# Fitting a nanobody to a helix and strand of a YCII-related protein

A surface that mixes hydrophobic side chains, carboxylates and exposed backbone poses a chemical problem: a binder must cover the nonpolar parts without cutting the polar groups off from water and leaving them unpaired. Our target, a bacterial YCII-related domain-containing protein, presents such a surface where a helix meets a strand. The binder is a nanobody.

Target sequence: MRFMIQVRATATSERGDPPGPEYAELFEQMGAFHEEMARAGVLLDGAGLRPSRDGWRQRYHADGRMERIDGPFAEAKELIAGYTLIQVRSVEEAQAWASRFPKPFVGIDCEIEVRRLYEEADFGPGGDMEIQRA

Starting nanobody: EVQLVESGGGLVQAGGSLRLSCVASGITLSRFSLAWYRQPPGNERDWVATIFMWQPYYADSVKGRFTVSRDNAKNTLYLQMNSLEPEDTATYYCWDYGRKIWGQGTLVTVSS

Predicted starting complex, target first:
């Protein structure tokens, strides 16, 4: 099973401010945690994302119109600042790892969201997403 | 034995460039939390640059002149230093935040 741990964006990450010295402990904790996941063979990938001012949305309308909407985007809680992708044997294992994820910002309220990926088996016989008609 | 080893230091004239390297032996460098620090003669170590989750961060004194990067295939952290100034003279250290280990240092001397 694979899970994506998503770090919710904040006003801090959207400004893109350089971290001050108060972030040294966070860098240590996050580095050590990800190294532990890597040593356990569960870490697949991870990255930080640039602020939304460096990104865009491609919007698709039901009538077939498409448009590009350049950032920045106002609702930081609808954005992510980073992700960690893990491969584990069970939901319980994913929950155990996620419960130890270090607080990803200093001095502000913040959040991670953990989502399970679809796997090929989900679309096969007996899967939740099995194709019902040819 | 786990070690970080810096190299690429030397004597350079003001306005010149150097590229420093930091290589780990006995272990893979952190992919997530690495830094360069420098210690000017007779002073404390000052933060220079950090890579955290693939994003680079710089001290104001080096922004636009220095670039930090990591080569995963070579297990090497780099610091490209351009437009060097005499105040950049220091021993440069790499730091692995996750493992809490320092390198041995490489001396950079910038002459006026």
């Amino acid at each position: 099973m694979r899970f994506m741990i998503q770090v919710r964006a904040t006003a801090t990450s959207e400004r893109g401010d350089p971290p001050g010295p108060e972030y040294a402990e966070l860098f240590e904790q996050m580095g050590a945690f990800h190294e532990e996941m890597a040593r356990a063979g569960v870490l697949l990938d991870g990255a930080g994302l640039r602020p939304s001012r460096d990104g865009w949305r491609q919007r698709y309308h039901a009538d077939g119109r498409m448009e590009r909407i350049d950032g920045p985007f106002a609702e930081a809680k609808e954005l992510i600042a980073g992700y960690t992708l893990i491969q584990v044997r069970s939901v319980e294992e994913a929950q155990a790892w996620a419960s130890r994820f270090p607080k990803p910002f200093v001095g502000i309220d913040c959040e991670i969201e953990v989502r399970r990926l679809y796997e090929e088996a989900d679309f096969g016989p007996g899967g939740d997403m099995e194709i019902q008609r040819a | 034995e786990v070690q970080l080893v810096e190299s690429g230091g030397g004597l350079v004239q003001a306005g010149g460039s150097l590229r420093l390297s930091c290589v780990a032996s006995g272990i893979t460098l952190s992919r997530f939390s690495l830094a360069w620090y420098r210690q000017p003669p007779g002073n404390e170590r000052d933060w220079v640059a950090t890579i955290f989750m693939w994003q680079p961060y710089y001290a104001d004194s080096v922004k636009g002149r220095f670039t930090v990067s990591r080569d995963n295939a070579k297990n090497t952290l780099y610091l490209q230093m351009n437009s060097l100034e005499p105040e950049d003279t220091a021993t440069y250290y790499c730091w692995d935040y996750g493992r809490k280990i320092w390198g041995q240092g490489t001396l950079v001397t910038v002459s006026s």

Numbering is sequential along each chain and follows no antibody scheme. All structures and outcomes here are computed predictions, untested by experiment.

The target's helix carries Phe27, Glu28, Met30, Gly31, His34 and Glu35, while Leu43 leads into the strand from Leu44 to Gly48. The nanobody's CDR1 loop meets the helix and Leu43, CDR2 reaches from the strand across the helix to Pro19, and CDR3 faces Phe27 and the glutamates.

## Design 1: F52V, W54Y and Y57Q

These CDR2 replacements leave the predicted hold on the target looser than that of the starting design. Originally, binder Phe52 lies against target Leu26, Phe27 and Met30, Trp54 covers target Gly46 and Ala47, and Tyr57 meets target Pro19. The variant cannot be placed reliably, so its contacts are unknown. Lost aromatic surface is a plausible cause, but no single replacement can be blamed.

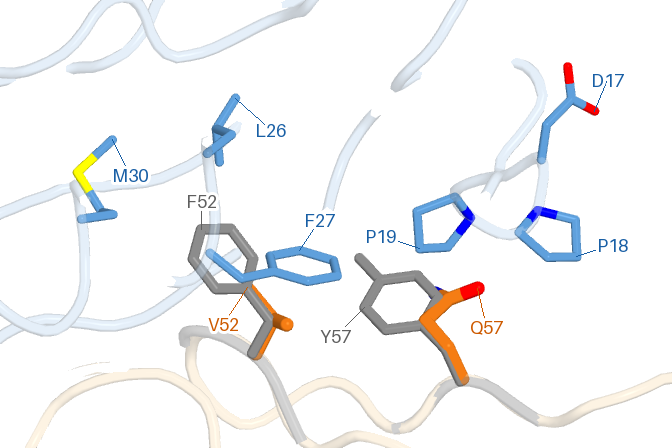
F52V and Y57Q laid onto the earlier pose near target Pro19, Leu26, Phe27 and Met30, with old side chains gray, new ones orange and target residues blue. Only one of the repeated predictions is pictured each time, with dashes for its possible hydrogen bonds; the text follows the consensus of the predictions, so the two can differ.

## Design 2: L29V, R31Q and Y97H

The computed verdict on this combination is detrimental. In CDR1, Leu29 has no lasting contact and Arg31 only grazes target Glu35, whereas Tyr97 in CDR3 rests on target Phe27 and Glu28. A smaller, more polar histidine may cover that patch poorly, though no dependable pose emerges to support this.

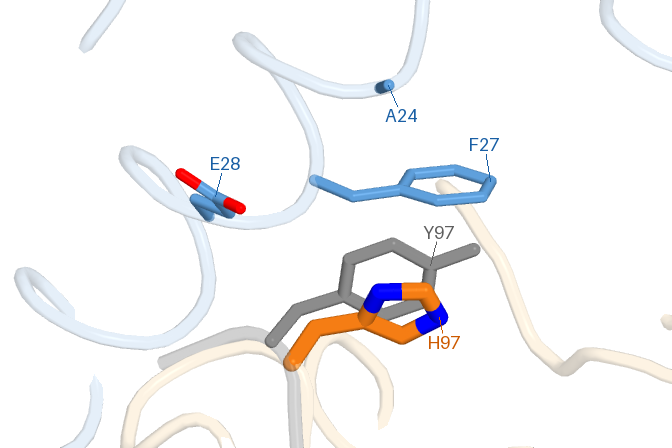
Y97H beside target Ala24, Phe27 and Glu28.

## Design 3: R31M

By the model's reckoning, the R31M variant binds about as well as the starting design. Arginine's glancing contact with target Glu35 disappears, and methionine finds no steady partner. Elsewhere, binder Phe32 gains target Gly46, while binder Met53 loses target His34. Position 31 appears to contribute little in this setting, and the replacement is not kept.

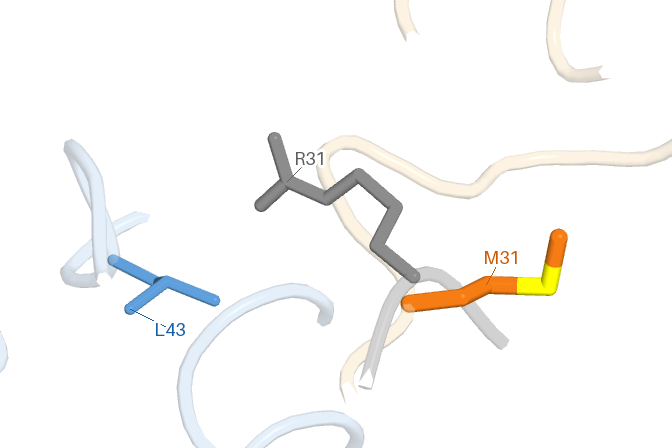
R31M near target Leu43.

## Design 4: F32K, F52Y and G98L

Together these replacements loosen the predicted hold relative to the starting design. Binder Phe32 normally sits against target His34 and Leu43, Phe52 occupies the hydrophobic patch around target Phe27, and Gly98 skims the helix. The variant has no trustworthy pose. Bringing a charge and a hydroxyl into largely nonpolar contacts could be costly, as could the added bulk of leucine.

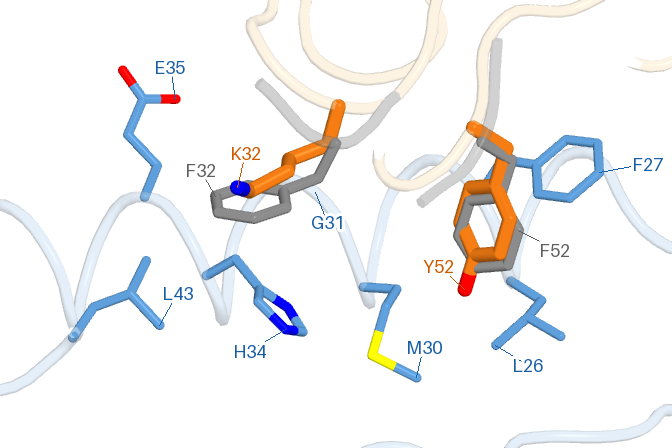
F52Y and F32K with target Phe27, Met30, His34 and Leu43.

## Design 5: F52Q, G98I and R99F

The prediction judges this set inconsequential, and the starting design stays. Binder Gln52 retains target Phe27 but gives up Leu26 and Met30. Binder Phe99 cannot form arginine's salt bridge to target Glu35, and the backbone hydrogen bond from binder Met53 to target Gly48 also goes.

In return, binder Ile98 settles on target Gly31 and Ala32, binder Tyr97 reaches target Ala24, and binder Arg31 engages Glu35 through a salt bridge and a backbone hydrogen bond. The gains seem to offset the losses.

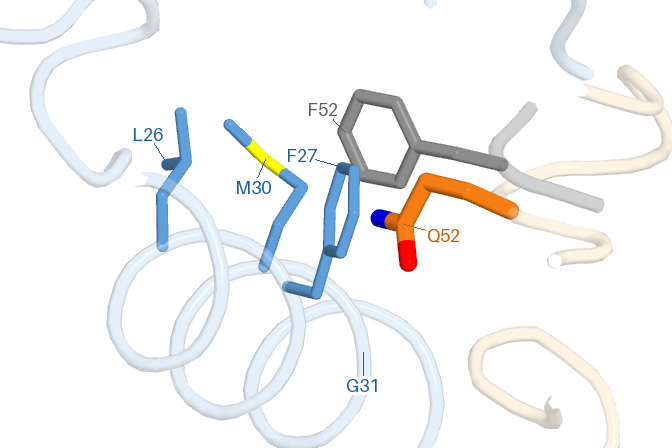
F52Q facing target Leu26, Phe27 and Met30.

## Design 6: Y57F

The model rates the Y57F variant about as good a binder as the starting design. Without its hydroxyl, this CDR2 ring still lies on target Pro19 and also touches Pro18. The ring appears sufficient for packing against proline, but the replacement is not adopted here.

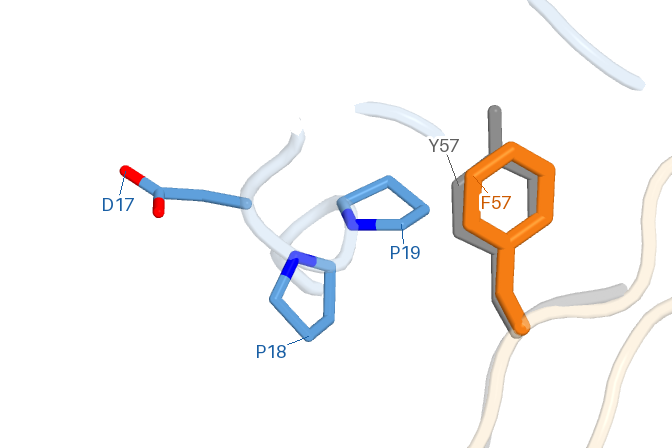
Y57F beside target Asp17, Pro18 and Pro19.

## Design 7: S30N, M53F and Y57F

These replacements tighten the predicted hold, and all are carried forward as the best design so far. In CDR1, Ser30 hydrogen-bonds to target Glu35; Asn30 instead rests on target Gly31 and bonds to its backbone. In CDR2, Phe53 keeps methionine's contacts with target His34, Gly46 and Ala47, though not the backbone bond to Gly48. Binder Phe57 stays on target Pro19, and binder Phe32 gains target Gly46.

Glycine and alanine leave the target's backbone accessible, which may suit an amide on the helix and a flat ring on the strand. Since Y57F alone is neutral, the gain probably involves S30N, M53F or both.

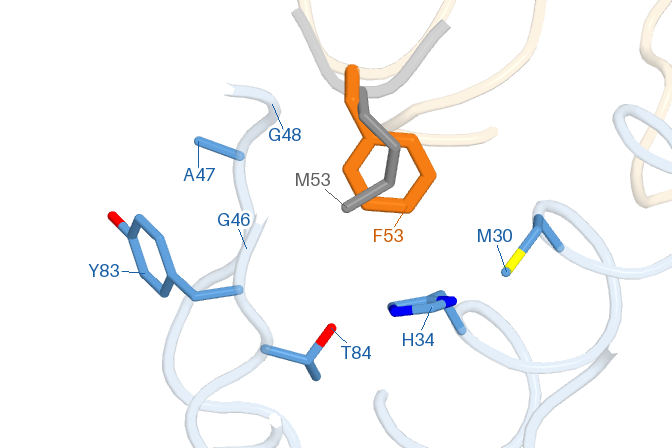
M53F among target Met30, His34, Gly46, Ala47 and Gly48.

## Design 8: R99K

The computed verdict on R99K is beneficial, making this the best design so far. Like arginine, lysine at this CDR3 position lies against target Glu35 and forms a salt bridge with it. The differences appear in CDR1, where Asn30 gains a hydrogen bond to target Glu35 and Arg31 gains one to the backbone of target Leu44. Lysine's smaller charged group may leave room for that loop to settle.

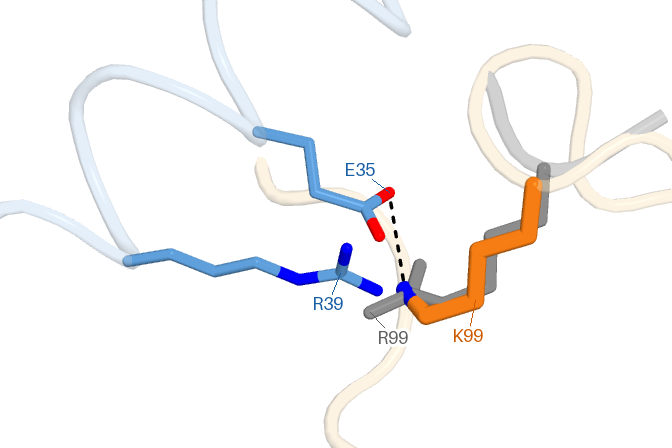
R99K near target Glu35 and Arg39.

## Design 9: F52L, F57W and K99S

By the model's reckoning, this variant is a far weaker binder than design 8. It removes the binder's Phe52 ring from target Phe27 and Met30, enlarges the ring at target Pro19, and deletes the charge paired with target Glu35. Any of these could matter, and without a reliable pose the contacts offer no way to choose.

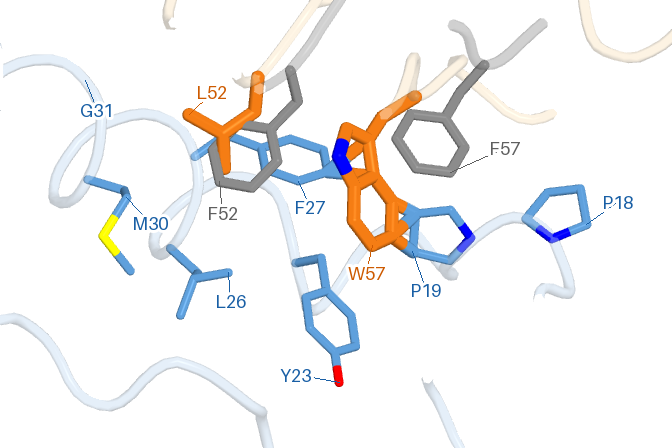
F57W and F52L with target Pro18, Pro19, Phe27 and Met30.

## Design 10: R31M

R31M now leaves the predicted hold looser than in design 8. Binder Met31 preserves arginine's packing against target Leu43, but the hydrogen bond to the target's Leu44 backbone is lost. The starting design has no such bond to lose, which may explain why the same replacement is neutral in design 3.

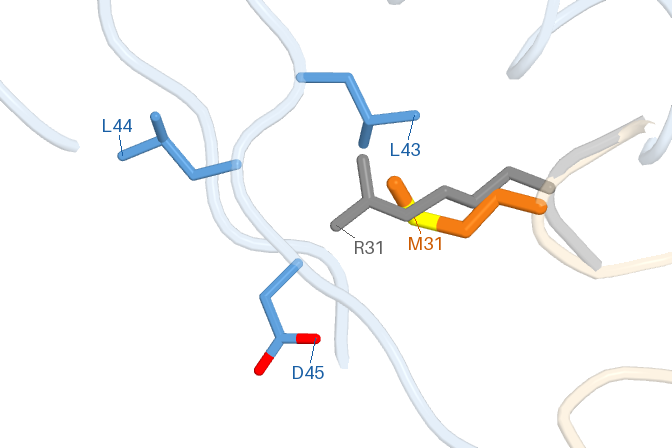
R31M alongside target Leu43, Leu44 and Asp45.

## Design 11: Y97F

Against design 8, Y97F is predicted to be detrimental. Both CDR3 rings lie against target Phe27 and Glu28, so the contacts do not explain the difference. Tyrosine's hydroxyl may simply suit the polar surroundings of a carboxylate better.

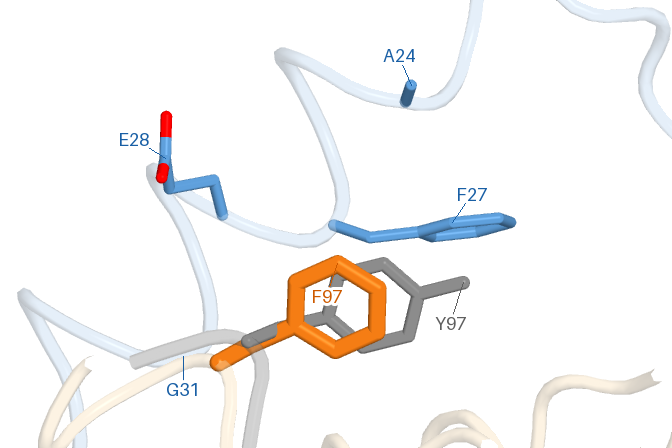
Y97F beside target Ala24, Phe27, Glu28 and Gly31.

## Design 12: S33H, F52K and G98L

The model makes this variant a much weaker binder than design 8, and finds no convincing pose. Beforehand, binder Ser33 hydrogen-bonds to the backbone of target Phe27, binder Phe52 covers target Phe27 and Met30, and binder Gly98 brushes the helix. Histidine may crowd a close approach, while lysine brings charge to a hydrophobic patch. Bulk at position 98 is a less obvious cause, since design 5 accommodates isoleucine.

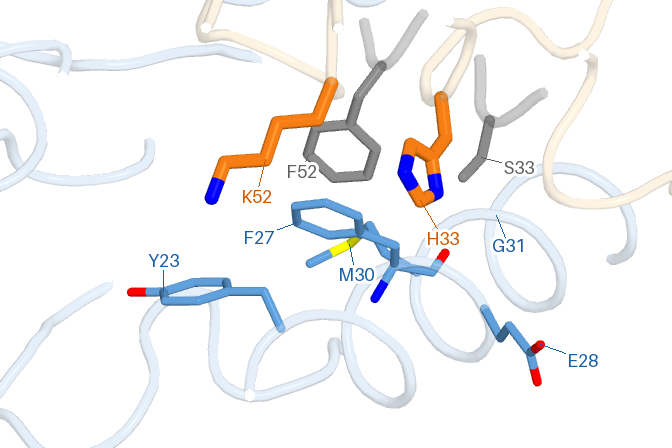
F52K and S33H facing target Phe27, Glu28, Met30 and Gly31.

## Design 13: R31I, S33N and F52M

These replacements leave the predicted hold far looser than in design 8. They alter the binder residues that bond to the backbone of target Leu44 and Phe27, and exchange the Phe52 ring for a flexible chain. The new arrangement is uncertain, but lost hydrogen bonding, crowding at position 33 and poorer packing could each contribute.

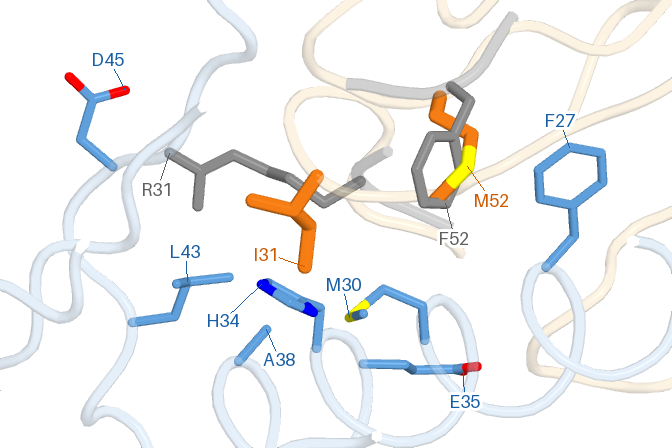
R31I and F52M with target Phe27, Met30, His34 and Leu43.

## Design 14: F32I

The computed effect of F32I is inconsequential, so design 8 remains the best design so far. In CDR1, Ile32 keeps target His34 and Gly46 but no longer reaches Leu43, while binder Phe53 gains target Met30. A branched aliphatic side chain apparently serves about as well as a ring.

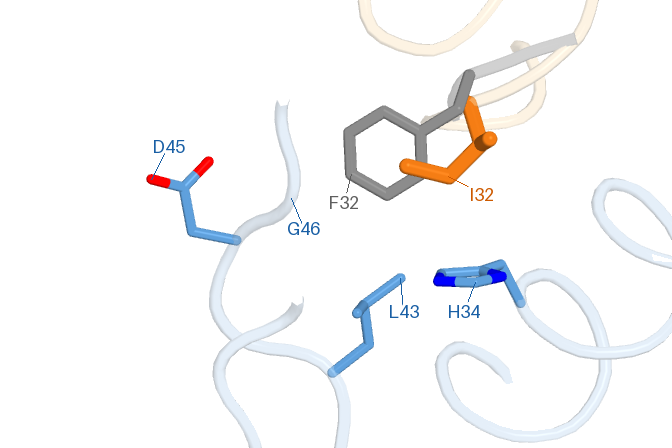
F32I among target His34, Leu43 and Gly46.

## Design 15: R31M, F32I and S33A

By the model's reckoning, this variant is a stronger binder than design 8, and all three replacements are kept. Binder Met31 gives up arginine's hydrogen bond but extends along target Leu43, Leu44 and Asp45. Binder Ile32 again holds target His34 and Gly46 while releasing Leu43. Binder Ala33 loses serine's hydrogen bond and only brushes target Phe27 and Gly31.

In the same background, R31M alone is unfavorable and F32I alone is neutral. Smaller neighbors may let methionine lie closer to the strand, but S33A is never tested alone, so its share is unknown.

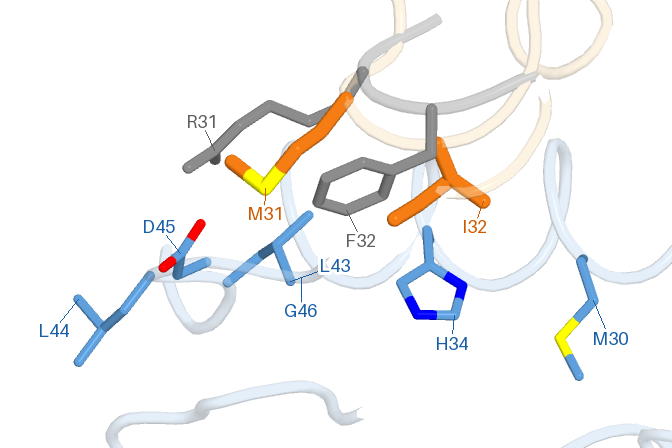
R31M and F32I with target His34, Leu43, Leu44, Asp45 and Gly46.

## Design 16: F53V, F57L and Y97F

This combination greatly loosens the predicted hold relative to design 15. There, binder Phe53 covers target Met30, Gly46 and Ala47 and shares a backbone hydrogen bond with Gly48, while binder Phe57 touches target Pro19 and Phe27. The variant cannot be positioned with confidence. Smaller aliphatic side chains probably cover these surfaces less well, and Y97F is already unfavorable in design 11.

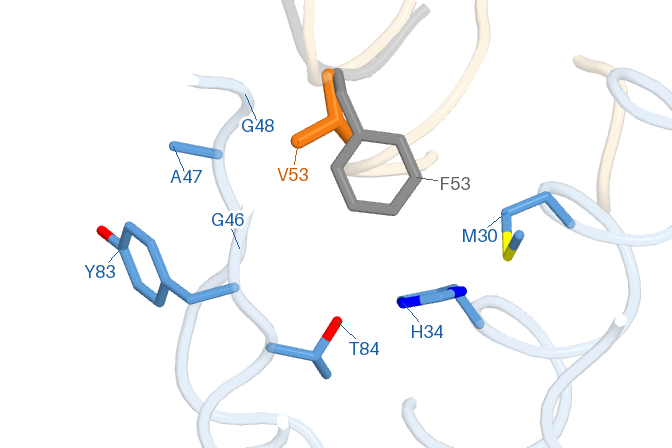
F53V near target Met30, Gly46, Ala47 and Gly48.

## What the target wants from a binder

Design 15 is the best overall, with a confidently modelled interface and much stronger predicted binding than the start. It carries S30N, R31M, F32I, S33A, M53F, Y57F and R99K.

Final nanobody: EVQLVESGGGLVQAGGSLRLSCVASGITLNMIALAWYRQPPGNERDWVATIFFWQPFYADSVKGRFTVSRDNAKNTLYLQMNSLEPEDTATYYCWDYGKKIWGQGTLVTVSS

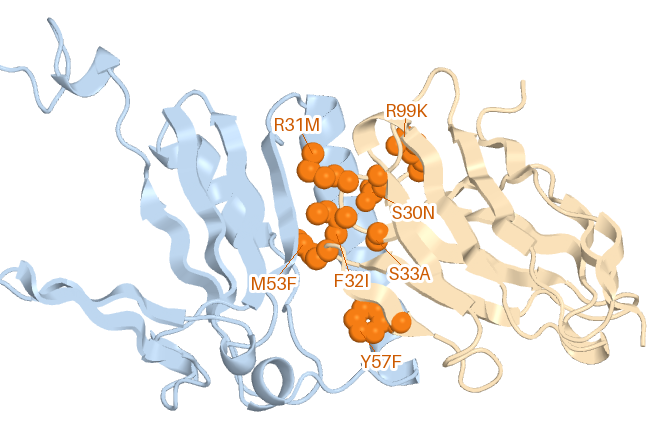
The whole final complex, with the target pale blue, the binder pale orange and side chains that differ from the start as orange spheres.

The predictions favor aromatic coverage of the target's nonpolar surface. Binder Phe52, Phe57 and Tyr97 surround target Phe27, while binder Phe53 and Trp54 lie over the small residues of the strand. In CDR1, they favor methionine at 31 along target Leu43 to Asp45, provided it comes with smaller neighbors, here Ile32 and Ala33.

Among polar contacts, they favor lysine over arginine at binder position 99, paired with target Glu35, alongside an asparagine at binder position 30 that bonds to both Glu35 and the helix backbone.

They argue against removing the hydroxyl of binder Tyr97, or giving up the hydrogen bond of binder Arg31 without new packing. Larger residues at binder position 33, lysine at 32 or 52, and loss of several CDR2 rings also look best avoided, although that evidence comes only from combined replacements.